The starting design is a 65-residue helical minibinder directed at a PIN domain nuclease from Candidatus Paceibacterota.

Target sequence: MKSYLLDTHAFLWWATNDDRMNVKTRRLLIDGQNVIYLSLCSAWEISLKQEKLKDFVVGISIKKLFSESQFKILPIELNHIAGLNKLPKIHKDPFDRLLASQAMSEELVLITNDKKLAEYPIETIIC

Starting binder: MPLLFRLLGVDPDAKMPKLTPEQRALVHAARDAVFAGEATPEHRRTYRRLMGAPFYKALFGPEDQ

Folding the sequences together gives this model.
Amino acid sequence: MKSYLLDTHAFLWWATNDDRMNVKTRRLLIDGQNVIYLSLCSAWEISLKQEKLKDFVVGISIKKLFSESQFKILPIELNHIAGLNKLPKIHKDPFDRLLASQAMSEELVLITNDKKLAEYPIETIIC
Amino acid sequence: MPLLFRLLGVDPDAKMPKLTPEQRALVHAARDAVFAGEATPEHRRTYRRLMGAPFYKALFGPEDQ
Repeated sequence: MKSYLLDTHAFLWWATNDDRMNVKTRRLLIDGQNVIYLSLCSAWEISLKQEKLKDFVVGISIKKLFSESQFKILPIELNHIAGLNKLPKIHKDPFDRLLASQAMSEELVLITNDKKLAEYPIETIIC
Repeated sequence: MPLLFRLLGVDPDAKMPKLTPEQRALVHAARDAVFAGEATPEHRRTYRRLMGAPFYKALFGPEDQ
């Protein structure tokens, strides 16, 4: 059994039932035998956007969103942050880089729609 | 009812509209723009027109009238 990490965009597609998400990924996310992580990195990204953007998802509780998703919460550890130094400089989005470092450090398969993330030394599924 | 809309208090009896492929693309673009913090007034108007008031309020808050 493999364990998976959702990137923020993949999580938001799932949370809105966005029909761009492919069938393979949907089956992975609902299969009770798979372990699916949702990172506090994504919680931080969403929270920052709520703070800075007046029209971003008014009034949602990040705590409720995460707990009601029933995905496992992946905390941020010092080795995830230290692992940023081991990544090639492919792009500059700090949230995506930290998610990639977490996936590398924890040997998780990263679920993403960003093909640039597949260029990191990690296993990816394009959603 | 998708999780995000349920938590934002959309009436559980509200129906997701049936959209043509062209309309779905517009809704996708507007939603992507919201999540990126780049939504324009046109994105907001398009989302309101295609998704209806309950789903618009969930993402954008009360309408200004």

All structures and binding effects described here come from computation, not measurement.

The binder sits mainly on its first two helices. In helix 1, Leu3, Leu4, Leu7 and Leu8 cover a largely nonpolar target patch that includes Trp14, Ala15, Ile60 and Leu65, while binder Arg6 pairs with target Glu68. Helix 2 brings Arg24, His28, Arg31 and Asp32 to the target's charged loop of Asp18, Asp19 and Arg20, and rests Phe35 against target Leu12 and Thr16. Farther along, binder Arg44 pairs with target Asp55, and binder Leu59 shares a backbone hydrogen bond with target Val57. Each mutant is made from, and compared with, the best design so far, called the baseline.

Is the R31L, V34F, F35A mutant a weaker or stronger partner for the target?

Prediction: Much weaker, it appears. Leucine cannot keep the salt bridge from binder Arg31 to target Asp18, and alanine lacks the ring that Phe35 lays on target Leu12 and Thr16. V34F adds bulk where the binder only grazes target Asp55. The mutant cannot be placed reliably, so these explanations are inferred from the baseline.

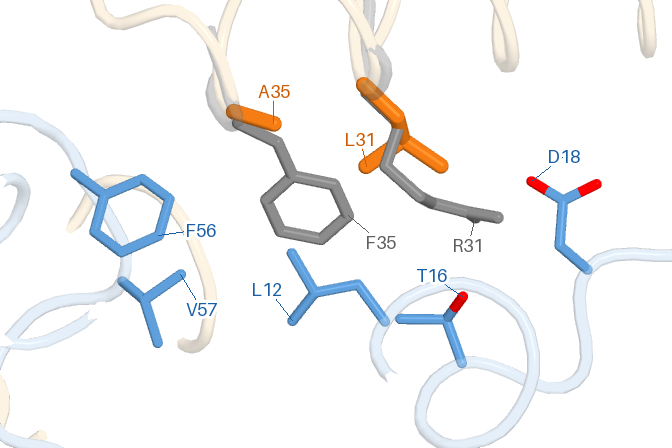
R31L and F35A overlaid on the baseline pose near target Leu12, Thr16 and Asp18, with old side chains gray, new ones orange and target residues blue. Dashes in these pictures mark polar contacts in a single prediction; the description keeps to bonds found in a majority of the models.

Is the D32S, A39S mutant expected to keep, gain or lose binding?

Prediction: It is likely to lose binding. Binder Asp32 forms a salt bridge with target Arg20, which neutral serine cannot reproduce, whereas Ala39 hardly reaches target Asp55. The missing charge is the more plausible cause, though no dependable model of the complex confirms it.

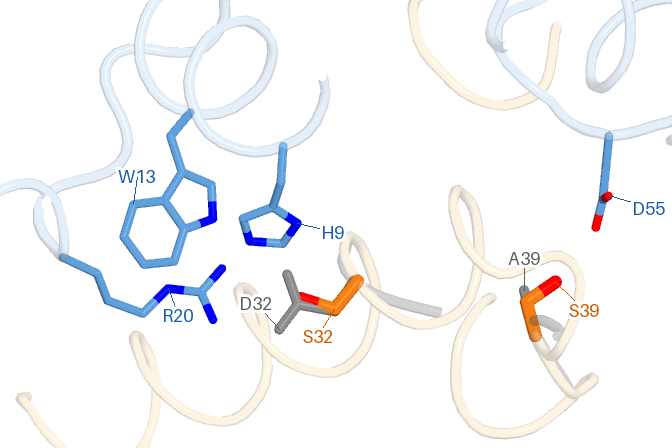
D32S and A39S overlaid on the baseline pose, with target Arg20 and Asp55.

Can D32P with F35M be regarded as beneficial for engaging the target?

Prediction: No, the pair is highly detrimental. Proline removes the charge facing target Arg20 and tends to disrupt helices, while methionine puts a flexible chain in place of the flat ring on target Leu12 and Thr16. Either could explain why no clear binding arrangement emerges.

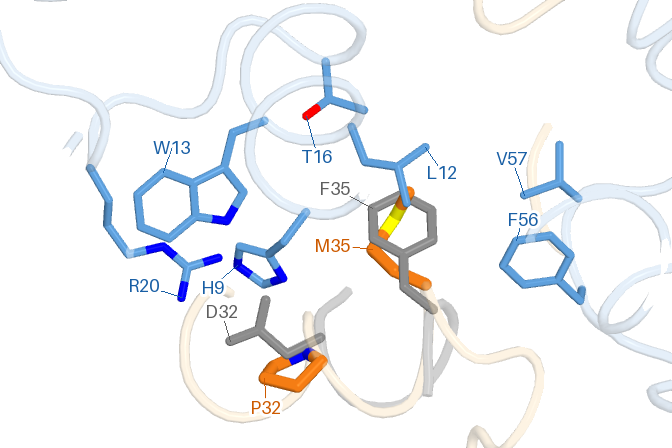
D32P and F35M superimposed on the baseline pose, beside target Leu12, Thr16 and Arg20.

How would binding shift if the binder took on H28N and D32E?

Prediction: It would likely weaken sharply. Binder His28 hydrogen-bonds to target Asp18 and Asp19 and leans on Arg20, and the smaller asparagine may not span them. Glutamate keeps the charge of Asp32 but carries it farther out. The mutant's placement is uncertain, but the result suggests that this target loop is sensitive to reach as well as charge.

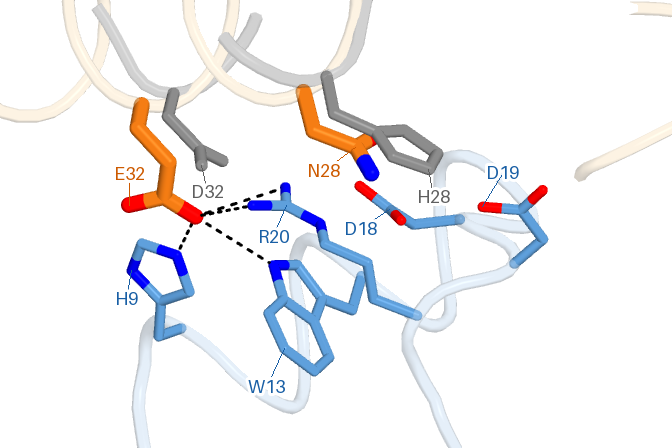
H28N and D32E with target Asp18, Asp19 and Arg20.

Do L8N and A58L make the binder a weaker or stronger partner?

Prediction: Apparently neither, so the baseline stands. Binder Leu8 touches target Val57 and Ile60, and asparagine retains the Ile60 contact. Binder position 58 stays marginal, brushing target Val58 instead of Val57. Helix 1 loses some contact with target Thr16 but gains some with Phe11, and such exchanges may cancel out.

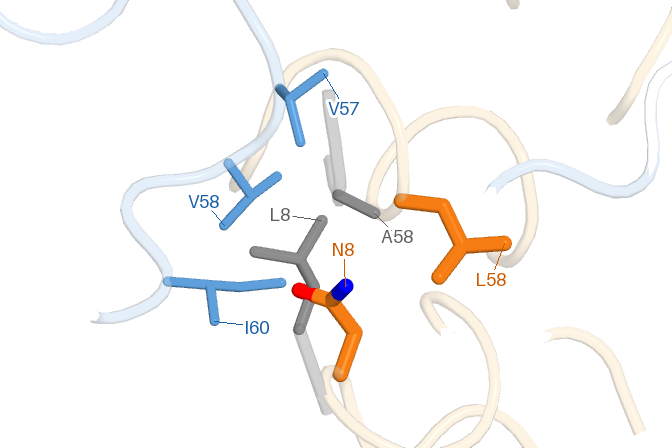
L8N and A58L near target Val57, Val58 and Ile60.

Should the L4Q, V34I, A39R mutant be expected to keep, gain or lose binding?

Prediction: It is likely to lose a great deal. Binder Leu4 nestles among target Ala15, Thr16 and Ile60, where a polar glutamine would probably be costly to bury. The other two positions only skim target Asp55. That makes L4Q the leading suspect, although it is not tested alone and the mutant finds no convincing fit.

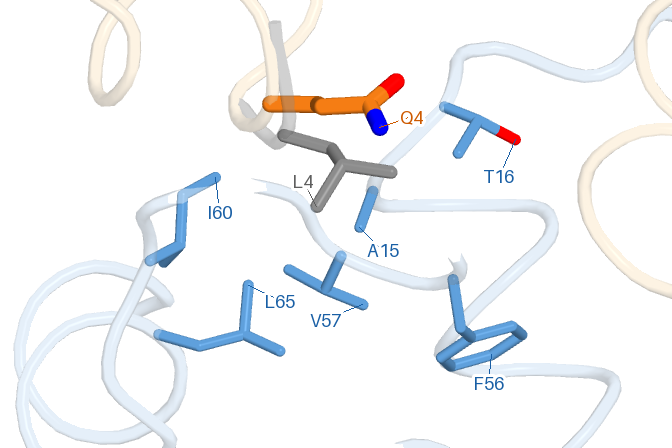
L4Q among target Ala15, Thr16, Ile60 and Leu65.

Can F5W with A36N be considered beneficial for binding?

Prediction: Yes, it is beneficial, and this mutant becomes the baseline. Like phenylalanine, binder Trp5 lies against target Thr16, but its ring NH also allows a hydrogen bond to that residue's backbone. Binder Asn36 turns alanine's glancing contact with target Lys49 into a hydrogen bond. Together they seem to outweigh a lost bond between binder His28 and target Asp18.

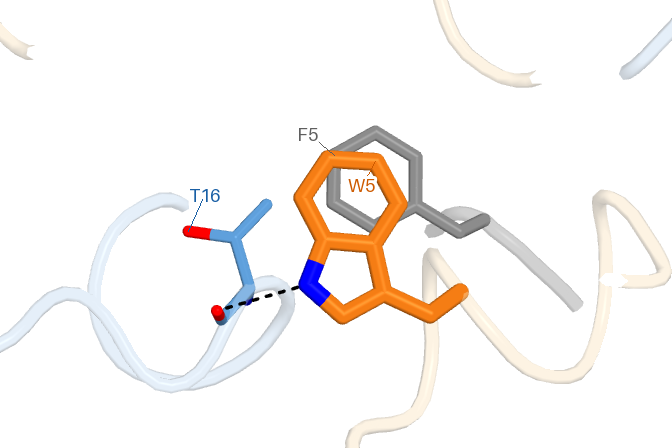
F5W beside target Thr16.

What would happen to binding with P2D and D32S?

Prediction: It would probably weaken greatly. Binder Pro2 rests on target Thr16 and Asn17, and aspartate swaps its rigid ring for a charge. D32S again removes the partner of target Arg20. With no trustworthy structure for the mutant, the share of each substitution is unclear.

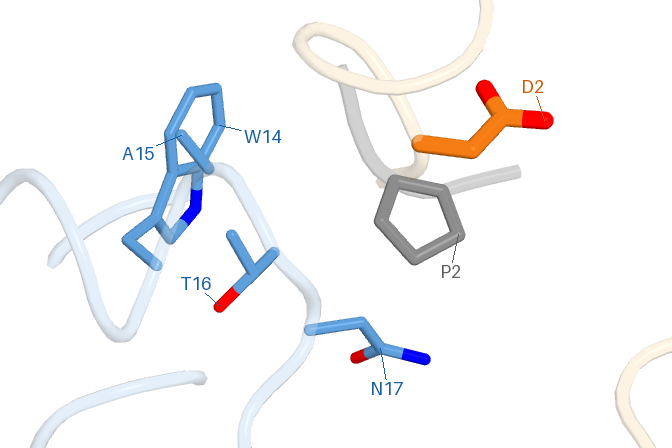
P2D near target Trp14, Ala15, Thr16 and Asn17.

Is the P41E mutant a weaker or stronger partner for the target?

Prediction: Neither, it appears, and the substitution is not kept. Neither proline nor glutamate at this helix 3 position makes lasting contact with the target, which probably explains the indifference.

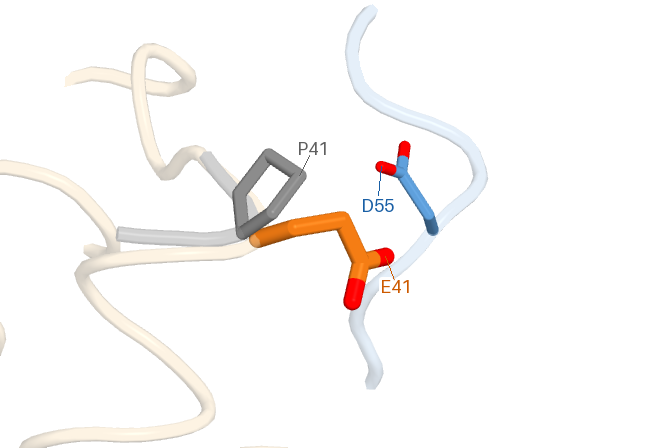
P41E with target Asp55.

Is binding expected to hold, rise or fall with L4A and F35L?

Prediction: It is likely to fall. In this baseline, binder Leu4 contacts target Ala15, Thr16 and Phe56. Alanine reaches only Trp14 and Ala15, and the backbone hydrogen bonds from binder positions 3 and 4 to Ala15 vanish as the binder shifts. Leu35 keeps phenylalanine's contacts with target Leu12 and Phe56 and adds a backbone hydrogen bond to Lys49, so a loosened helix 1 looks the likelier cause.

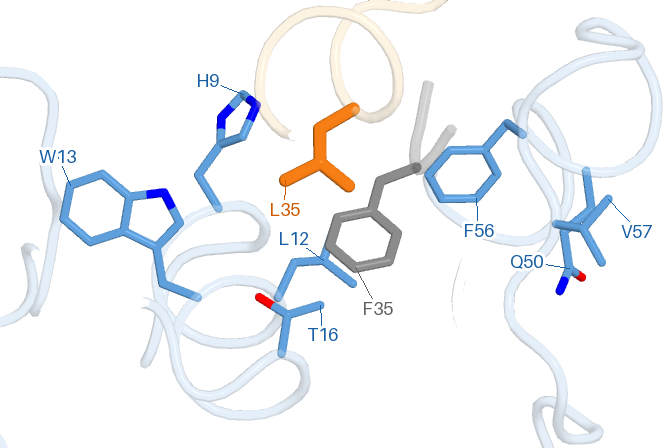
F35L surrounded by target Leu12, Trp13, Thr16 and Phe56.

Can L7I, A29E and F35L together be regarded as beneficial?

Prediction: No, they are detrimental. Binder Leu7 lies against target Ile60, Leu65 and Glu68, while isoleucine, which branches nearer the backbone, meets only Lys64 and Glu68. Leu35 keeps target Leu12 but this time loses Phe56, and binder position 29 has no steady contact either way. Poorer nonpolar packing on both helices may be responsible.

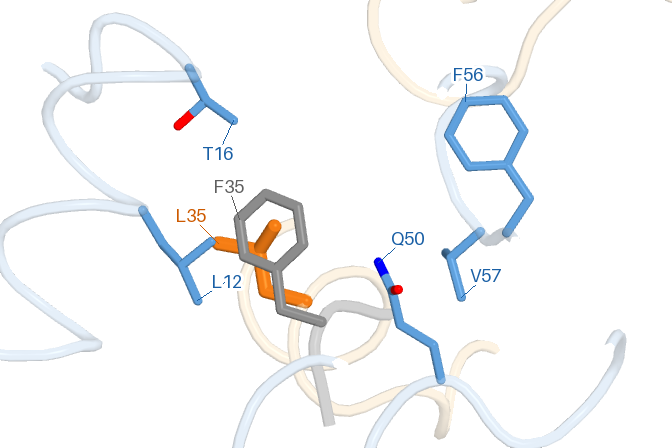
F35L with target Leu12, Thr16 and Phe56.

How would binding shift if the binder took on W5L?

Prediction: It would likely weaken. Leucine loses both tryptophan's packing against target Thr16 and its hydrogen bond there, and scarcely reaches Ala15. Binder Leu4 and Arg31 also let go of Thr16. As a lone substitution, this shows that tryptophan is favored over leucine here, plausibly because a broad ring covers Thr16 better.

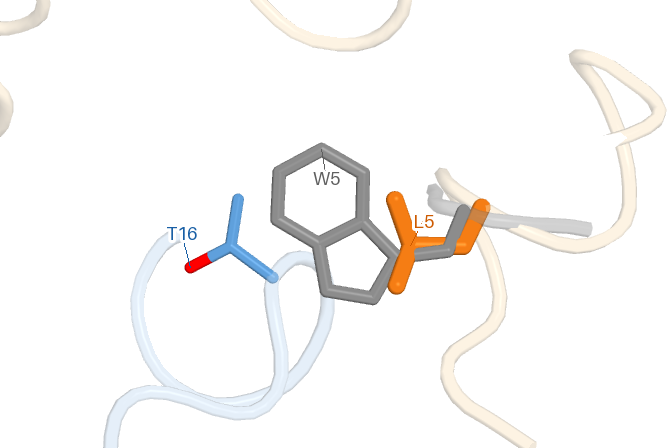
W5L beside target Thr16.

Is the W5F, L7I, N36R mutant a weaker or stronger partner?

Prediction: Weaker, it appears. Binder Phe5 still covers target Thr16 but cannot donate a hydrogen bond from its ring. Ile7 trades target Ile60 for Lys64. Arg36 gives up asparagine's hydrogen bond to target Lys49 and brings a positive charge near that lysine. Any of the three could contribute.

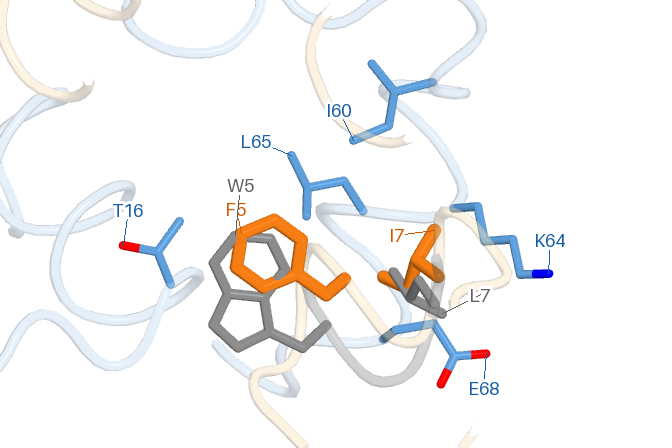
W5F and L7I with target Thr16, Ile60, Lys64, Leu65 and Glu68.

Is the M16E, A33N, P41E mutant expected to keep, gain or lose binding?

Prediction: It is likely to gain binding, and all three substitutions enter the baseline. None of the old residues has a steady target contact. Now binder Glu41 rests on target Phe56, Glu16 brushes target Thr16, and Asn33 remains free. A salt bridge also appears between binder Glu38 and target Lys52. Since P41E alone changes little, the gain seems to need at least one of its companions, perhaps through a subtle repositioning.

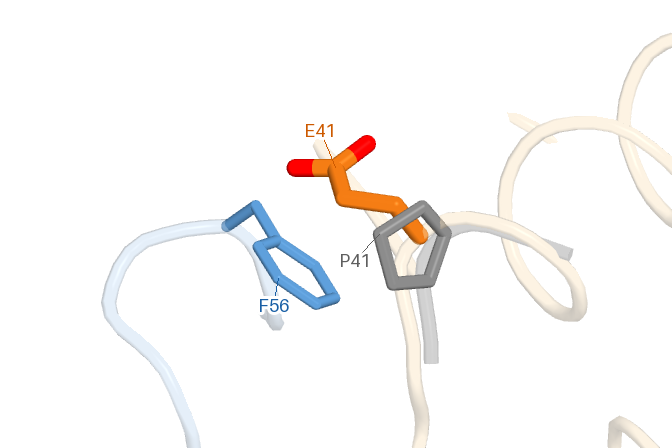
P41E beside target Phe56.

Can L3K with F60Y be regarded as beneficial for engaging the target?

Prediction: No, it is severely detrimental. Binder Leu3 fits against target Trp14, Leu65, Glu68 and Ser69 and bonds to the backbone of Ala15. Lysine holds none of these contacts, probably because its charge suits the patch poorly, and the binder moves. Binder Phe60 lies on target Phe56 and Val57, whereas the more polar tyrosine only skims Val57 through Gly59, so both substitutions may matter.

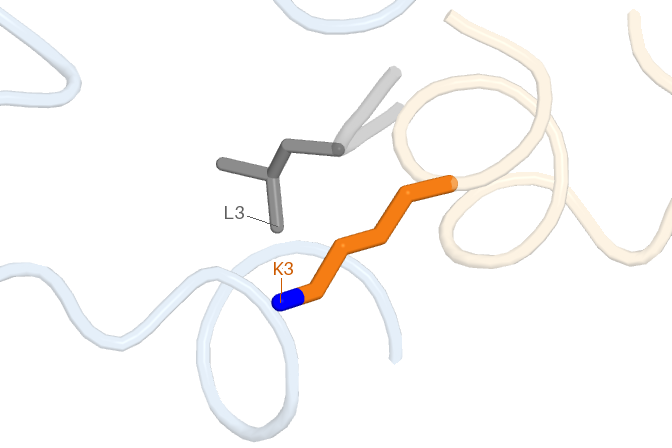
L3K, with the baseline binder laid onto the mutant's pose and no target residue near enough to draw.

How would binding respond to G37K and F60R?

Prediction: It would likely weaken drastically. Binder Gly37 sits in a loop just touching target Lys49, Lys52 and Leu53, where another lysine could bring crowding and repulsion. Arg60 puts a charge in place of the ring against target Phe56 and Val57. Both explanations are tentative, because the mutant's position on the target is unresolved.

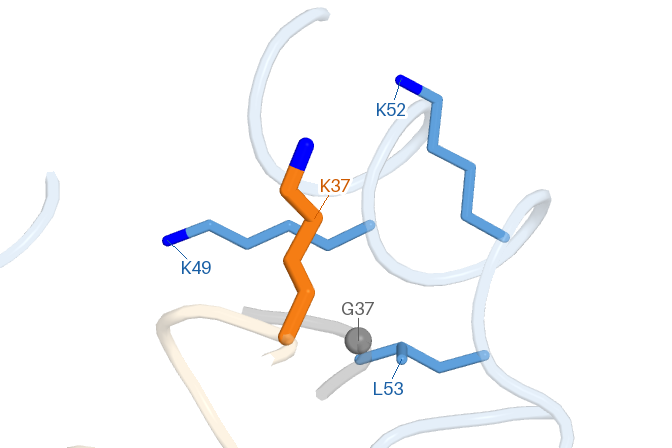
G37K near target Lys49, Lys52 and Leu53.

Is the Y56F mutant a weaker or stronger partner for the target?

Prediction: Stronger, it appears, and Y56F is kept. It removes a hydroxyl from a helix 4 residue that has no steady target contact before or after. Elsewhere, binder Leu8, Val34 and Ala39 gain contacts with target Val58, Val57 and Phe56, respectively, while the Trp5 hydrogen bond and the salt bridges of binder Arg31 and Glu38 disappear. Repacking within the binder may be involved, but the residue's own contacts do not explain the gain.

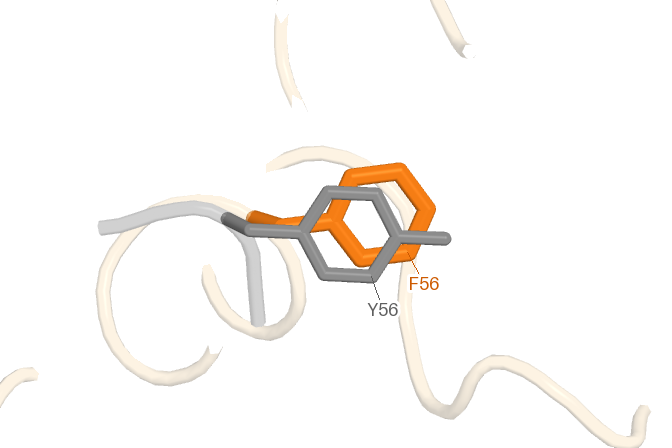
Y56F in the binder, with no target residue close enough to show.

The best design overall carries F5W, M16E, A33N, A36N, P41E and Y56F. It is predicted to bind far better than the starting design, and its interface is modelled with confidence.

Final binder: MPLLWRLLGVDPDAKEPKLTPEQRALVHAARDNVFNGEATEEHRRTYRRLMGAPFFKALFGPEDQ

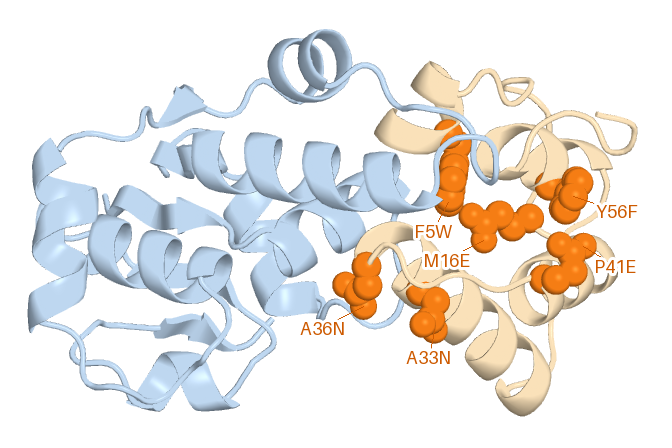
The whole final complex, with the target pale blue, the binder pale orange and the side chains that differ from the start as orange spheres.

The predictions favor a binder that meets the target's Trp14, Ala15, Ile60 and Leu65 patch with leucines at positions 3, 4 and 7, and covers target Thr16 with a broad aromatic ring at position 5, preferably tryptophan. On helix 2, they favor keeping His28 and Asp32 opposite target Asp19 and Arg20, and Phe35 on target Leu12. Around target Phe56, Val57 and Val58, they favor nonpolar contact from binder residues such as Val34, Ala39 and Phe60, with phenylalanine over tyrosine at binder position 56. The salt bridges from binder Arg6 and Arg24 are present in both the starting and final designs but go untested.

The mutants predicted to bind worse suggest what to avoid in the binder: charge at positions 2, 3 or 60, a small or polar residue at 4, leucine at 5, isoleucine at 7, replacement of Asp32 or Phe35, and positive side chains facing target Lys49 and Lys52. The preferences at positions 5 and 56 rest on single substitutions, while the others come from combined changes and are less certain.